The target is a nuclear transport factor 2 family protein from Pseudomonadota.

Target sequence: MTAEHMRRAIHAIFEAYQDDDRETVERYIAEDFSFTSPYDDAIDRAAYFERCWPNHKTLNSMAVERIFIDGDSAYVTYTGRNMSGRAFRNTEYFTFNGGKIASIEVYFGPEYKDGHMLPAEIRHPNRMN

Starting binder sequence: VGIRPPPQKFEEEEIELVKAFLRDGFEKMKDEMGEHYDRVFALYSRVQNSNDAEVVSEAFNELLTNFPAYFVEGYDSFIDEVEERRAERAQ

Structure prediction before any mutation:
């Protein structure tokens, strides 16, 4: 898969996420897609659309800042702003297979408002209850 | 693309606001829950029947983590209200 195809896929999925365009997201991800985040430990495609996808409705905007490609993998850094003006910066690691996104792993930081980090105690993800 | 709201730790003073937010979401979306209804209602009921901030926070976070589709509308405005009240109490 060429670097140009990977860049197009990345931009398309970020635009689709912002535009409530689930159909486009489904076209770009593999059937055996795997998604990992601090809250999601290698969840499958169906679970991604149930647990993660709906959160796009809290977004006002996103801006892809950097894409670093090596082979069939990419690191993407981006910023986002929620509907209420809270800002965040994330990194996502993408792998590609068969012309589609095979996996995504998300690394995120805290939210900020008016230049201040929001003070929230975050429960450890692997704690039960 | 993976955006998740951070887990919340509510204070006792915030419990009634949390209950109202979830009530609005539950009432708007209950006919859309299908097979998830019993699980969502159980967590929702734990919030509505508790005045313990830890119990409320845990059930709230479980709802937003596992069933965000029913509660994302108005979420940012709700969090803004929570944060505003915290700032007022700190003065």
């Amino acid at each position: 898969m060429t670097a140009e195809h990977m860049r197009r896929a990345i931009h398309a999925i970020f635009e689709a996420y912002q535009d409530d365009d689930r159909e486009t997201v489904e076209r770009y991800i593999a059937e055996d897609f795997s998604f990992t985040s601090p809250y999601d430990d290698a969840i499958d495609r169906a679970a991604y659309f149930e647990r993660c996808w709906p959160n796009h409705k809290t977004l006002n905007s996103m801006a892809v800042e950097r894409i670093f490609i090596d082979g069939d993998s990419a690191y993407v850094t981006y910023t986002g702003r929620n509907m209420s003006g809270r800002a965040f910066r994330n990194t996502e690691y993408f792998t590609f297979n068969g012309g589609k996104i095979a996996s995504i792993e998300v690394y995120f930081g805290p939210e900020y408002k008016d230049g201040h980090m929001l003070p929230a105690e975050i429960r450890h993800p692997n704690r039960m209850n | 693309v993976g955006i998740r709201p951070p887990p919340q730790k509510f204070e006792e003073e915030e419990i009634e606001l949390v209950k109202a937010f979830l009530r609005d979401g539950f009432e708007k979306m209950k006919d859309e829950m299908g097979e998830h209804y019993d699980r969502v209602f159980a967590l929702y009921s734990r919030v509505q029947n508790s005045n313990d901030a830890e119990v409320v926070s845990e059930a709230f976070n479980e709802l937003l983590t596992n069933f965000p589709a029913y509660f994302v509308e108005g979420y940012d405005s709700f969090i803004d209200e929570v944060e505003e009240r915290r700032a007022e109490r700190a003065q």

All structures and binding outcomes here are computed predictions rather than measurements.

## Mutant 1: G2->R

Q: Binder loop residue G2 hydrogen-bonds through its backbone to target E92. Is G2->R predicted to bind more tightly than the baseline, currently the starting design?

A: No, far less tightly. No reliable pose emerges, perhaps because a long, charged side chain cannot fit where glycine sits.

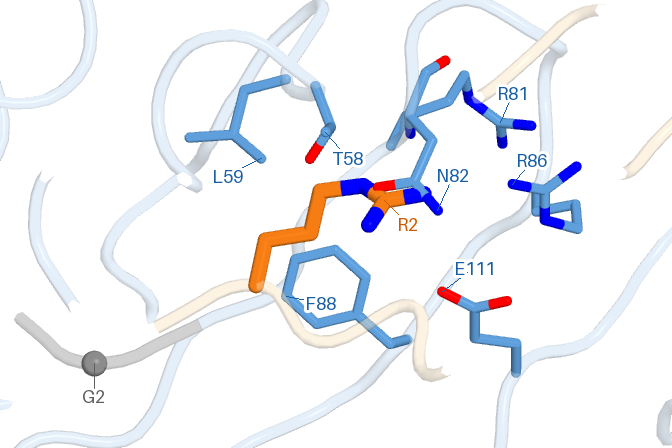
G2->R laid onto the baseline pose near target L59, R86 and F88, with the old side chain gray, the new one orange and target residues blue. Only one of the repeated predictions is pictured each time, with dashes for its possible hydrogen bonds; the text goes by what most predictions agree on, which may be fewer bonds.

## Mutant 2: A69->Y

Q: A69, in a binder loop, rests against target P54. Does A69->Y weaken the modelled interaction?

A: Yes, greatly. The binder cannot be placed with confidence, and the ring may be too bulky for this spot.

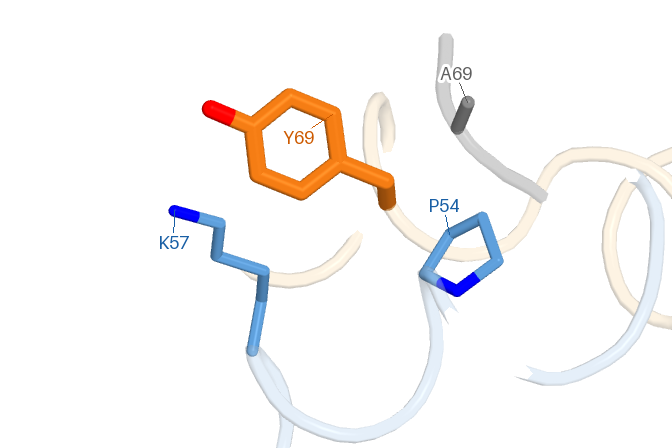
A69->Y with target P54 and K57.

## Mutant 3: R4->M

Q: Binder loop residue R4 touches target Y39, R51 and F108 and forms a salt bridge with D40, despite the like charge of R51. Does R4->M weaken or strengthen the predicted association?

A: It weakens it sharply, leaving the pose uncertain. Pairing with target D40 probably matters more than escaping that repulsion.

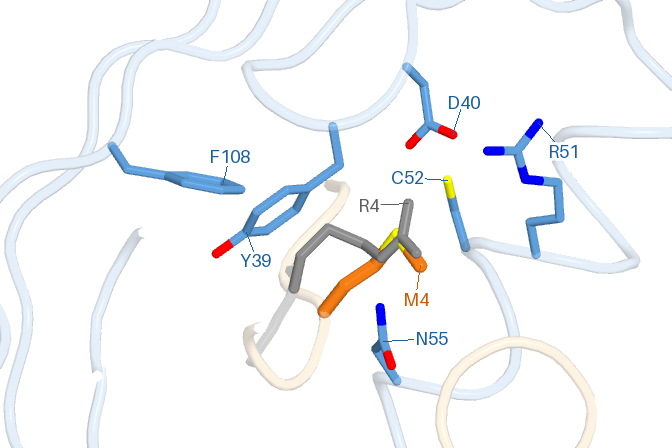
R4->M with target Y39, D40, R51 and F108.

## Mutant 4: I79->D/E83->I

Q: In binder helix 4, I79 leans on target R86, while E83 grazes L118 and P119. Is I79->D/E83->I expected to bind more tightly?

A: No, far less tightly, with no dependable pose. Lost packing or a disturbed helix could be responsible, but neither replacement can be singled out.

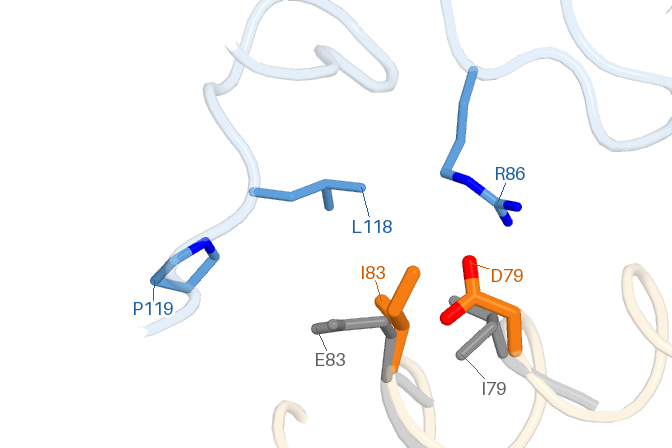
I79->D/E83->I laid onto the baseline pose near target R86, L118 and P119.

## Mutant 5: E58->K

Q: E58, in binder helix 3, has no lasting target contact. Does E58->K weaken the computed interaction?

A: Yes, severely, and the pose becomes unreliable. The contacts do not explain this.

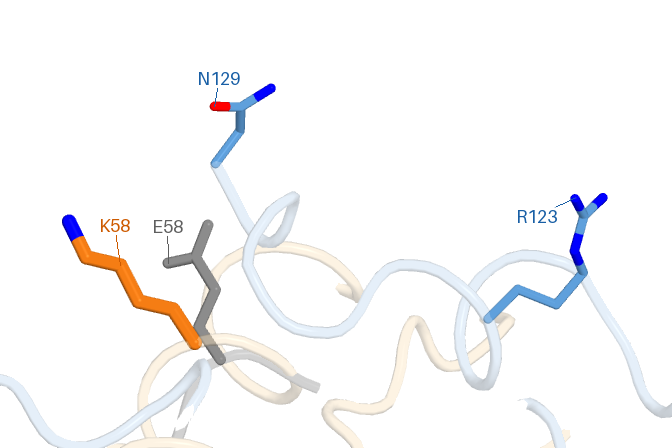
E58->K with target R123 and N129.

## Mutant 6: G2->M

Q: Does G2->M, at the glycine whose backbone bonds to target E92, weaken or strengthen the predicted association?

A: It weakens it greatly, with no convincing pose. Methionine is uncharged, so size looks a likelier problem here than charge alone.

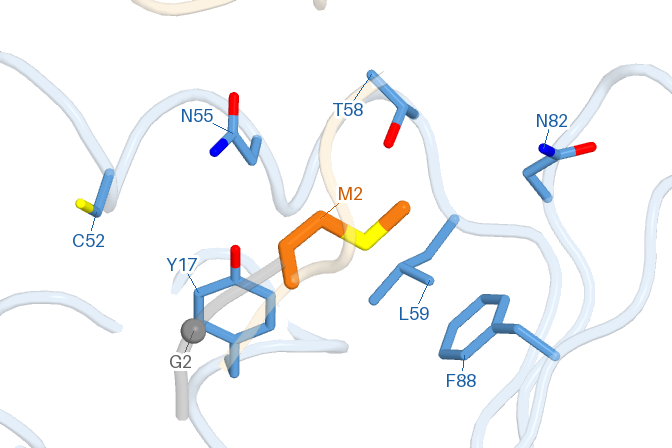
G2->M with target Y17, N55, L59 and F88.

## Mutant 7: A69->L

Q: A69->L puts an aliphatic side chain where binder alanine meets target P54. Is it predicted to bind more tightly?

A: No, much less tightly. As with tyrosine, the placement is uncertain, again suggesting limited room.

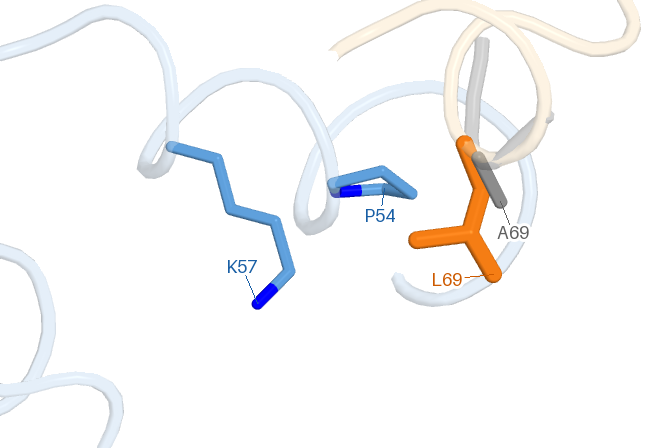
A69->L laid onto the baseline pose near target P54 and K57.

## Mutant 8: P5->L/E11->R

Q: Binder loop residue P5 only brushes target Y39 and N55, and E11, also in a loop, makes no persistent contact. Does P5->L/E11->R weaken the modelled interaction?

A: No, the interaction tightens, and this mutant becomes the baseline. L5 packs against target N55 and T58, while R11 still has no steady partner. Binder V1 gains a backbone hydrogen bond to target Y17, and binder N66 loses its bond to target R51. Fuller packing may help, though neither replacement is tested alone.

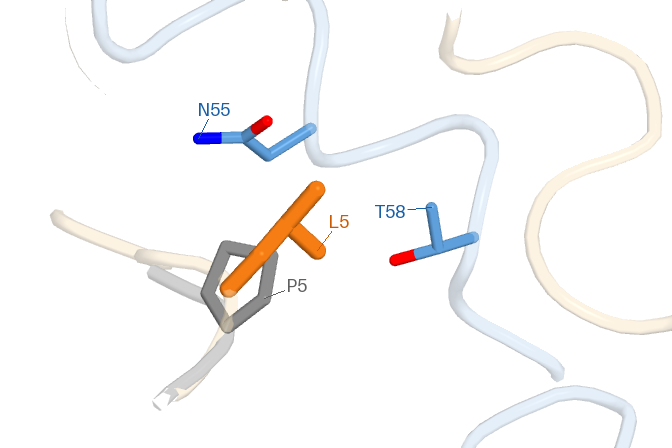
P5->L with target N55 and T58.

## Mutant 9: G2->F

Q: Binder G2 retains its backbone bond to target E92. Does G2->F weaken or strengthen the expected association?

A: It weakens it greatly. The ring reaches target Y17, F35 and M62, but binder I3 loses target F88, and binder R4 loses its packing against target R51 and C52. The ring apparently displaces its neighbors.

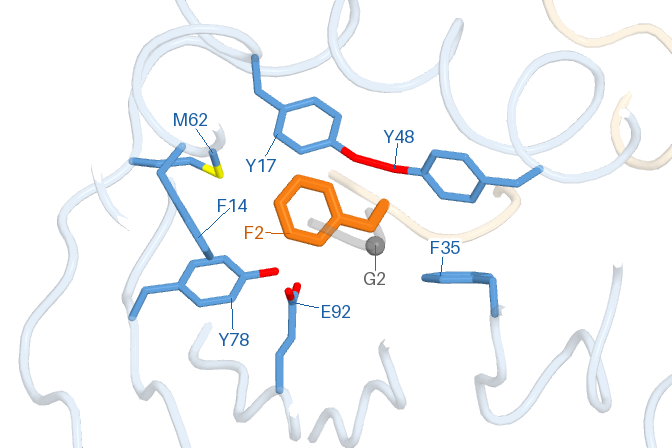
G2->F with target Y17, F35, M62 and E92.

## Mutant 10: V1->Y

Q: V1, the binder's N-terminus, nestles among target I13, F14, Y17 and M62, with backbone hydrogen bonds to Y17, Y48 and E92. Is V1->Y predicted to bind more tightly?

A: No, far less tightly, and no trustworthy pose results. Tyrosine probably overfills this largely hydrophobic pocket.

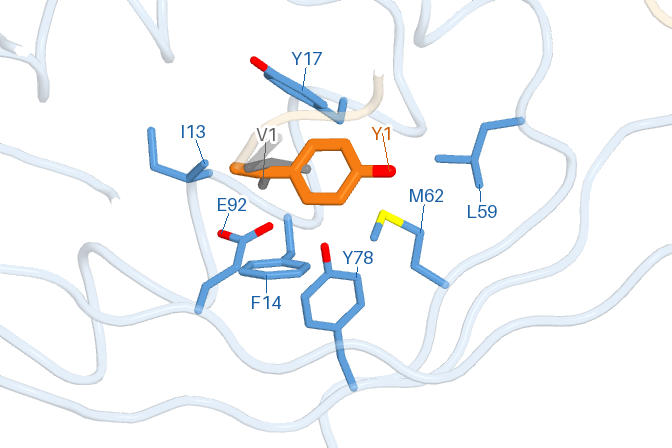
V1->Y with target I13, F14, Y17 and M62.

## Mutant 11: A69->I

Q: Binder A69 still lies against target P54. Does A69->I weaken the computed interaction?

A: Yes, it does. I69 keeps that contact, but binder P68 loses target N55, and the backbone bond to target Y17 passes from binder V1 to I3. All three larger residues tried here fare worse, consistent with a close fit.

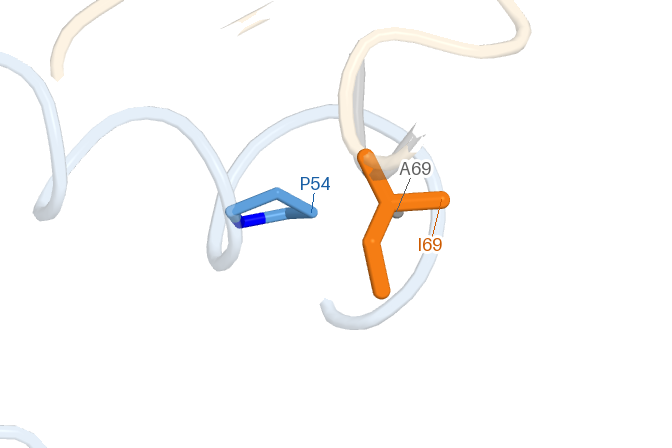
A69->I with target P54.

## Mutant 12: D76->L

Q: D76, in binder helix 4, touches target M83, hydrogen-bonds to its backbone and forms a salt bridge with R86. Does D76->L weaken or strengthen the predicted association?

A: It strengthens it, so L76 joins the baseline. Leucine packs against target T58, N82, M83 and S84. Binder E83 takes over pairing with target R86 as I79 loses contact with it, and binder N66 regains its bond to target R51. Broader packing seems to outweigh the polar bonds given up.

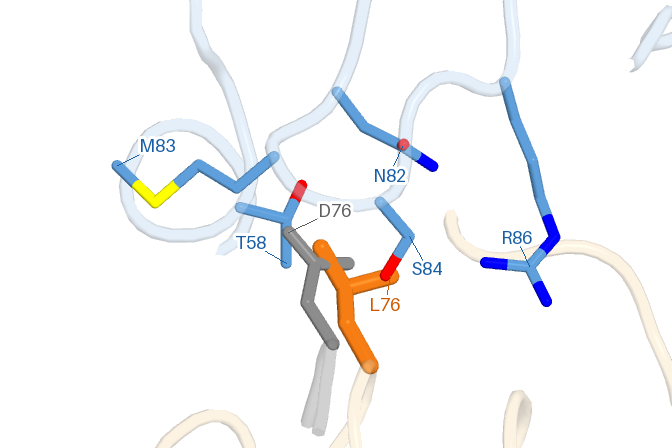
D76->L with target T58, N82, M83, S84 and R86.

## Mutant 13: G2->F/H36->K

Q: Binder G2 bonds to target E92, and H36, in binder helix 2, lightly touches target E50. Is G2->F/H36->K expected to bind more tightly?

A: No, less tightly. F2 contacts target F35, S37, Y39, V106 and F108, with backbone bonds to Y78, N90 and E92, and K36 forms a salt bridge with E50. However, binder I3, L76 and D80 lose their links to target F88, S84 and R86, respectively, which may outweigh the gains.

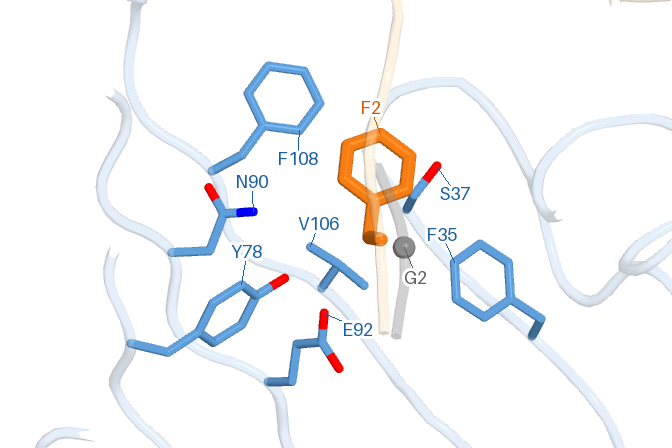
G2->F with target F35, S37, E92, V106 and F108.

## Mutant 14: I3->Y

Q: Binder loop residue I3 packs against target N55, L59 and F88, and its backbone bonds to N55. Does I3->Y weaken the modelled interaction?

A: Yes, it weakens it. Y3 keeps those packing partners, but its backbone bonds to target Y17 instead, and binder V1 loses that bond. Binder P7 and L76 also lose contacts while others form, suggesting that the ring shifts the binder's seating.

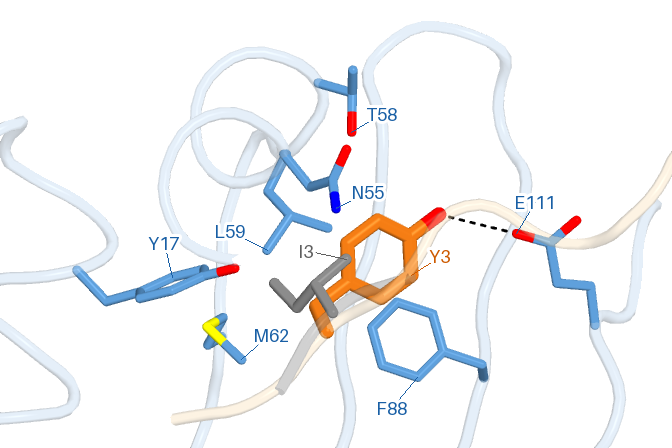
I3->Y with target Y17, N55, L59 and F88.

## Mutant 15: E62->Q

Q: E62, in binder helix 3, has no regular target partner. Does E62->Q weaken or strengthen the predicted association?

A: It does neither, and the baseline stays. Q62 also lacks steady contacts, so this charge seems dispensable. Binder V1 loses its bond to target Y17 without evident cost.

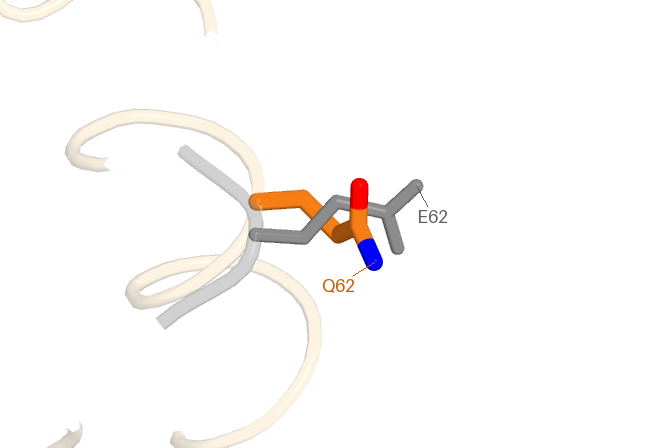
E62->Q, with no target residue close enough to draw.

## Mutant 16: G2->F

Q: Binder G2 still bonds to target E92. With L76 present and H36 unchanged, is G2->F predicted to bind more tightly?

A: No, far less tightly. F2 makes the same contacts as in mutant 13, plus target C52, while binder N66 loses its bond to target R51. Extra contacts apparently cannot compensate for replacing glycine. The milder decline in mutant 13 suggests that K36 offsets some of the cost.

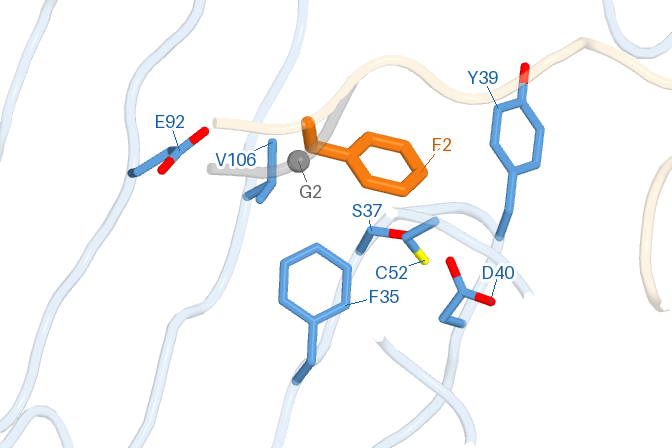
G2->F with target F35, Y39, C52, E92 and V106.

## Mutant 17: D80->R

Q: D80, in binder helix 4, hydrogen-bonds to target S84 and forms salt bridges with R86 and K113. Does D80->R weaken the computed interaction?

A: Yes, greatly. R80 holds no stable contact, and packing elsewhere rearranges, with binder L76 losing target N82. The positive patch probably repels arginine.

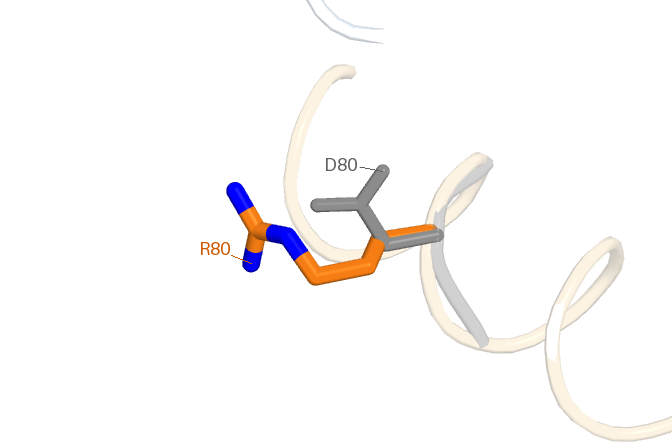
D80->R with the old binder laid onto the new pose and no target residue close enough to draw.

## Mutant 18: P7->R

Q: Binder loop residue P7 rests on target Y39. Does P7->R weaken or strengthen the predicted association?

A: It strengthens it, and R7 is kept. R7 preserves the packing and adds a backbone hydrogen bond to target Y39. Unlike proline, arginine has a backbone NH and allows more flexibility, so the gain may owe little to charge.

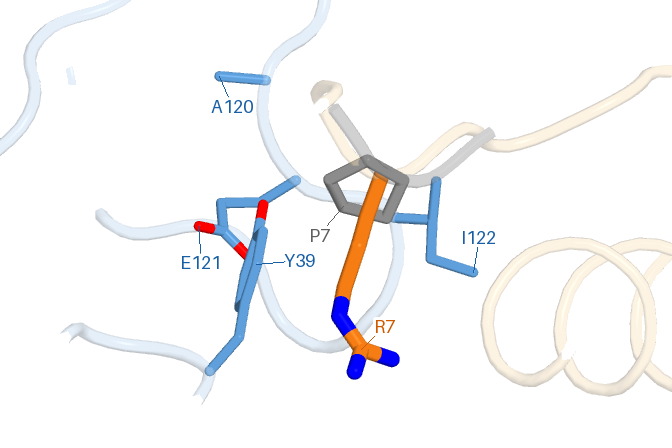
P7->R with target Y39, E121 and I122.

## What the predictions favor

The best design carries P5->L/P7->R/E11->R/D76->L and is predicted to bind far more tightly than the starting design.

Final binder sequence: VGIRLPRQKFREEEIELVKAFLRDGFEKMKDEMGEHYDRVFALYSRVQNSNDAEVVSEAFNELLTNFPAYFVEGYLSFIDEVEERRAERAQ

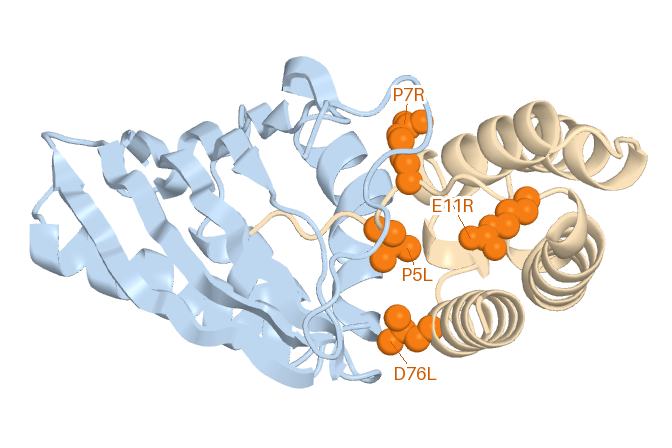
The final complex, with the target pale blue, the binder pale orange and the changed side chains as orange spheres.

The predictions favor a closely fitted binder N-terminus: compact, hydrophobic V1 among target I13, F14, Y17 and M62, glycine at position 2 beside target E92, and aliphatic I3 against target L59 and F88. Binder R4 supplies a positive charge for target D40. Leucine at position 5 packs on target N55, though its benefit is not separated from that of R11, and arginine surpasses proline at position 7 beside target Y39.

Further along the binder, the models prefer small A69 against target P54, hydrophobic L76 against target T58 and N82 to S84, and acidic D80 facing target R86. They disfavor added bulk at binder positions 1, 2, 3 and 69, removing the charge at 4, reversing it at 58 or 80, and the combination I79->D/E83->I.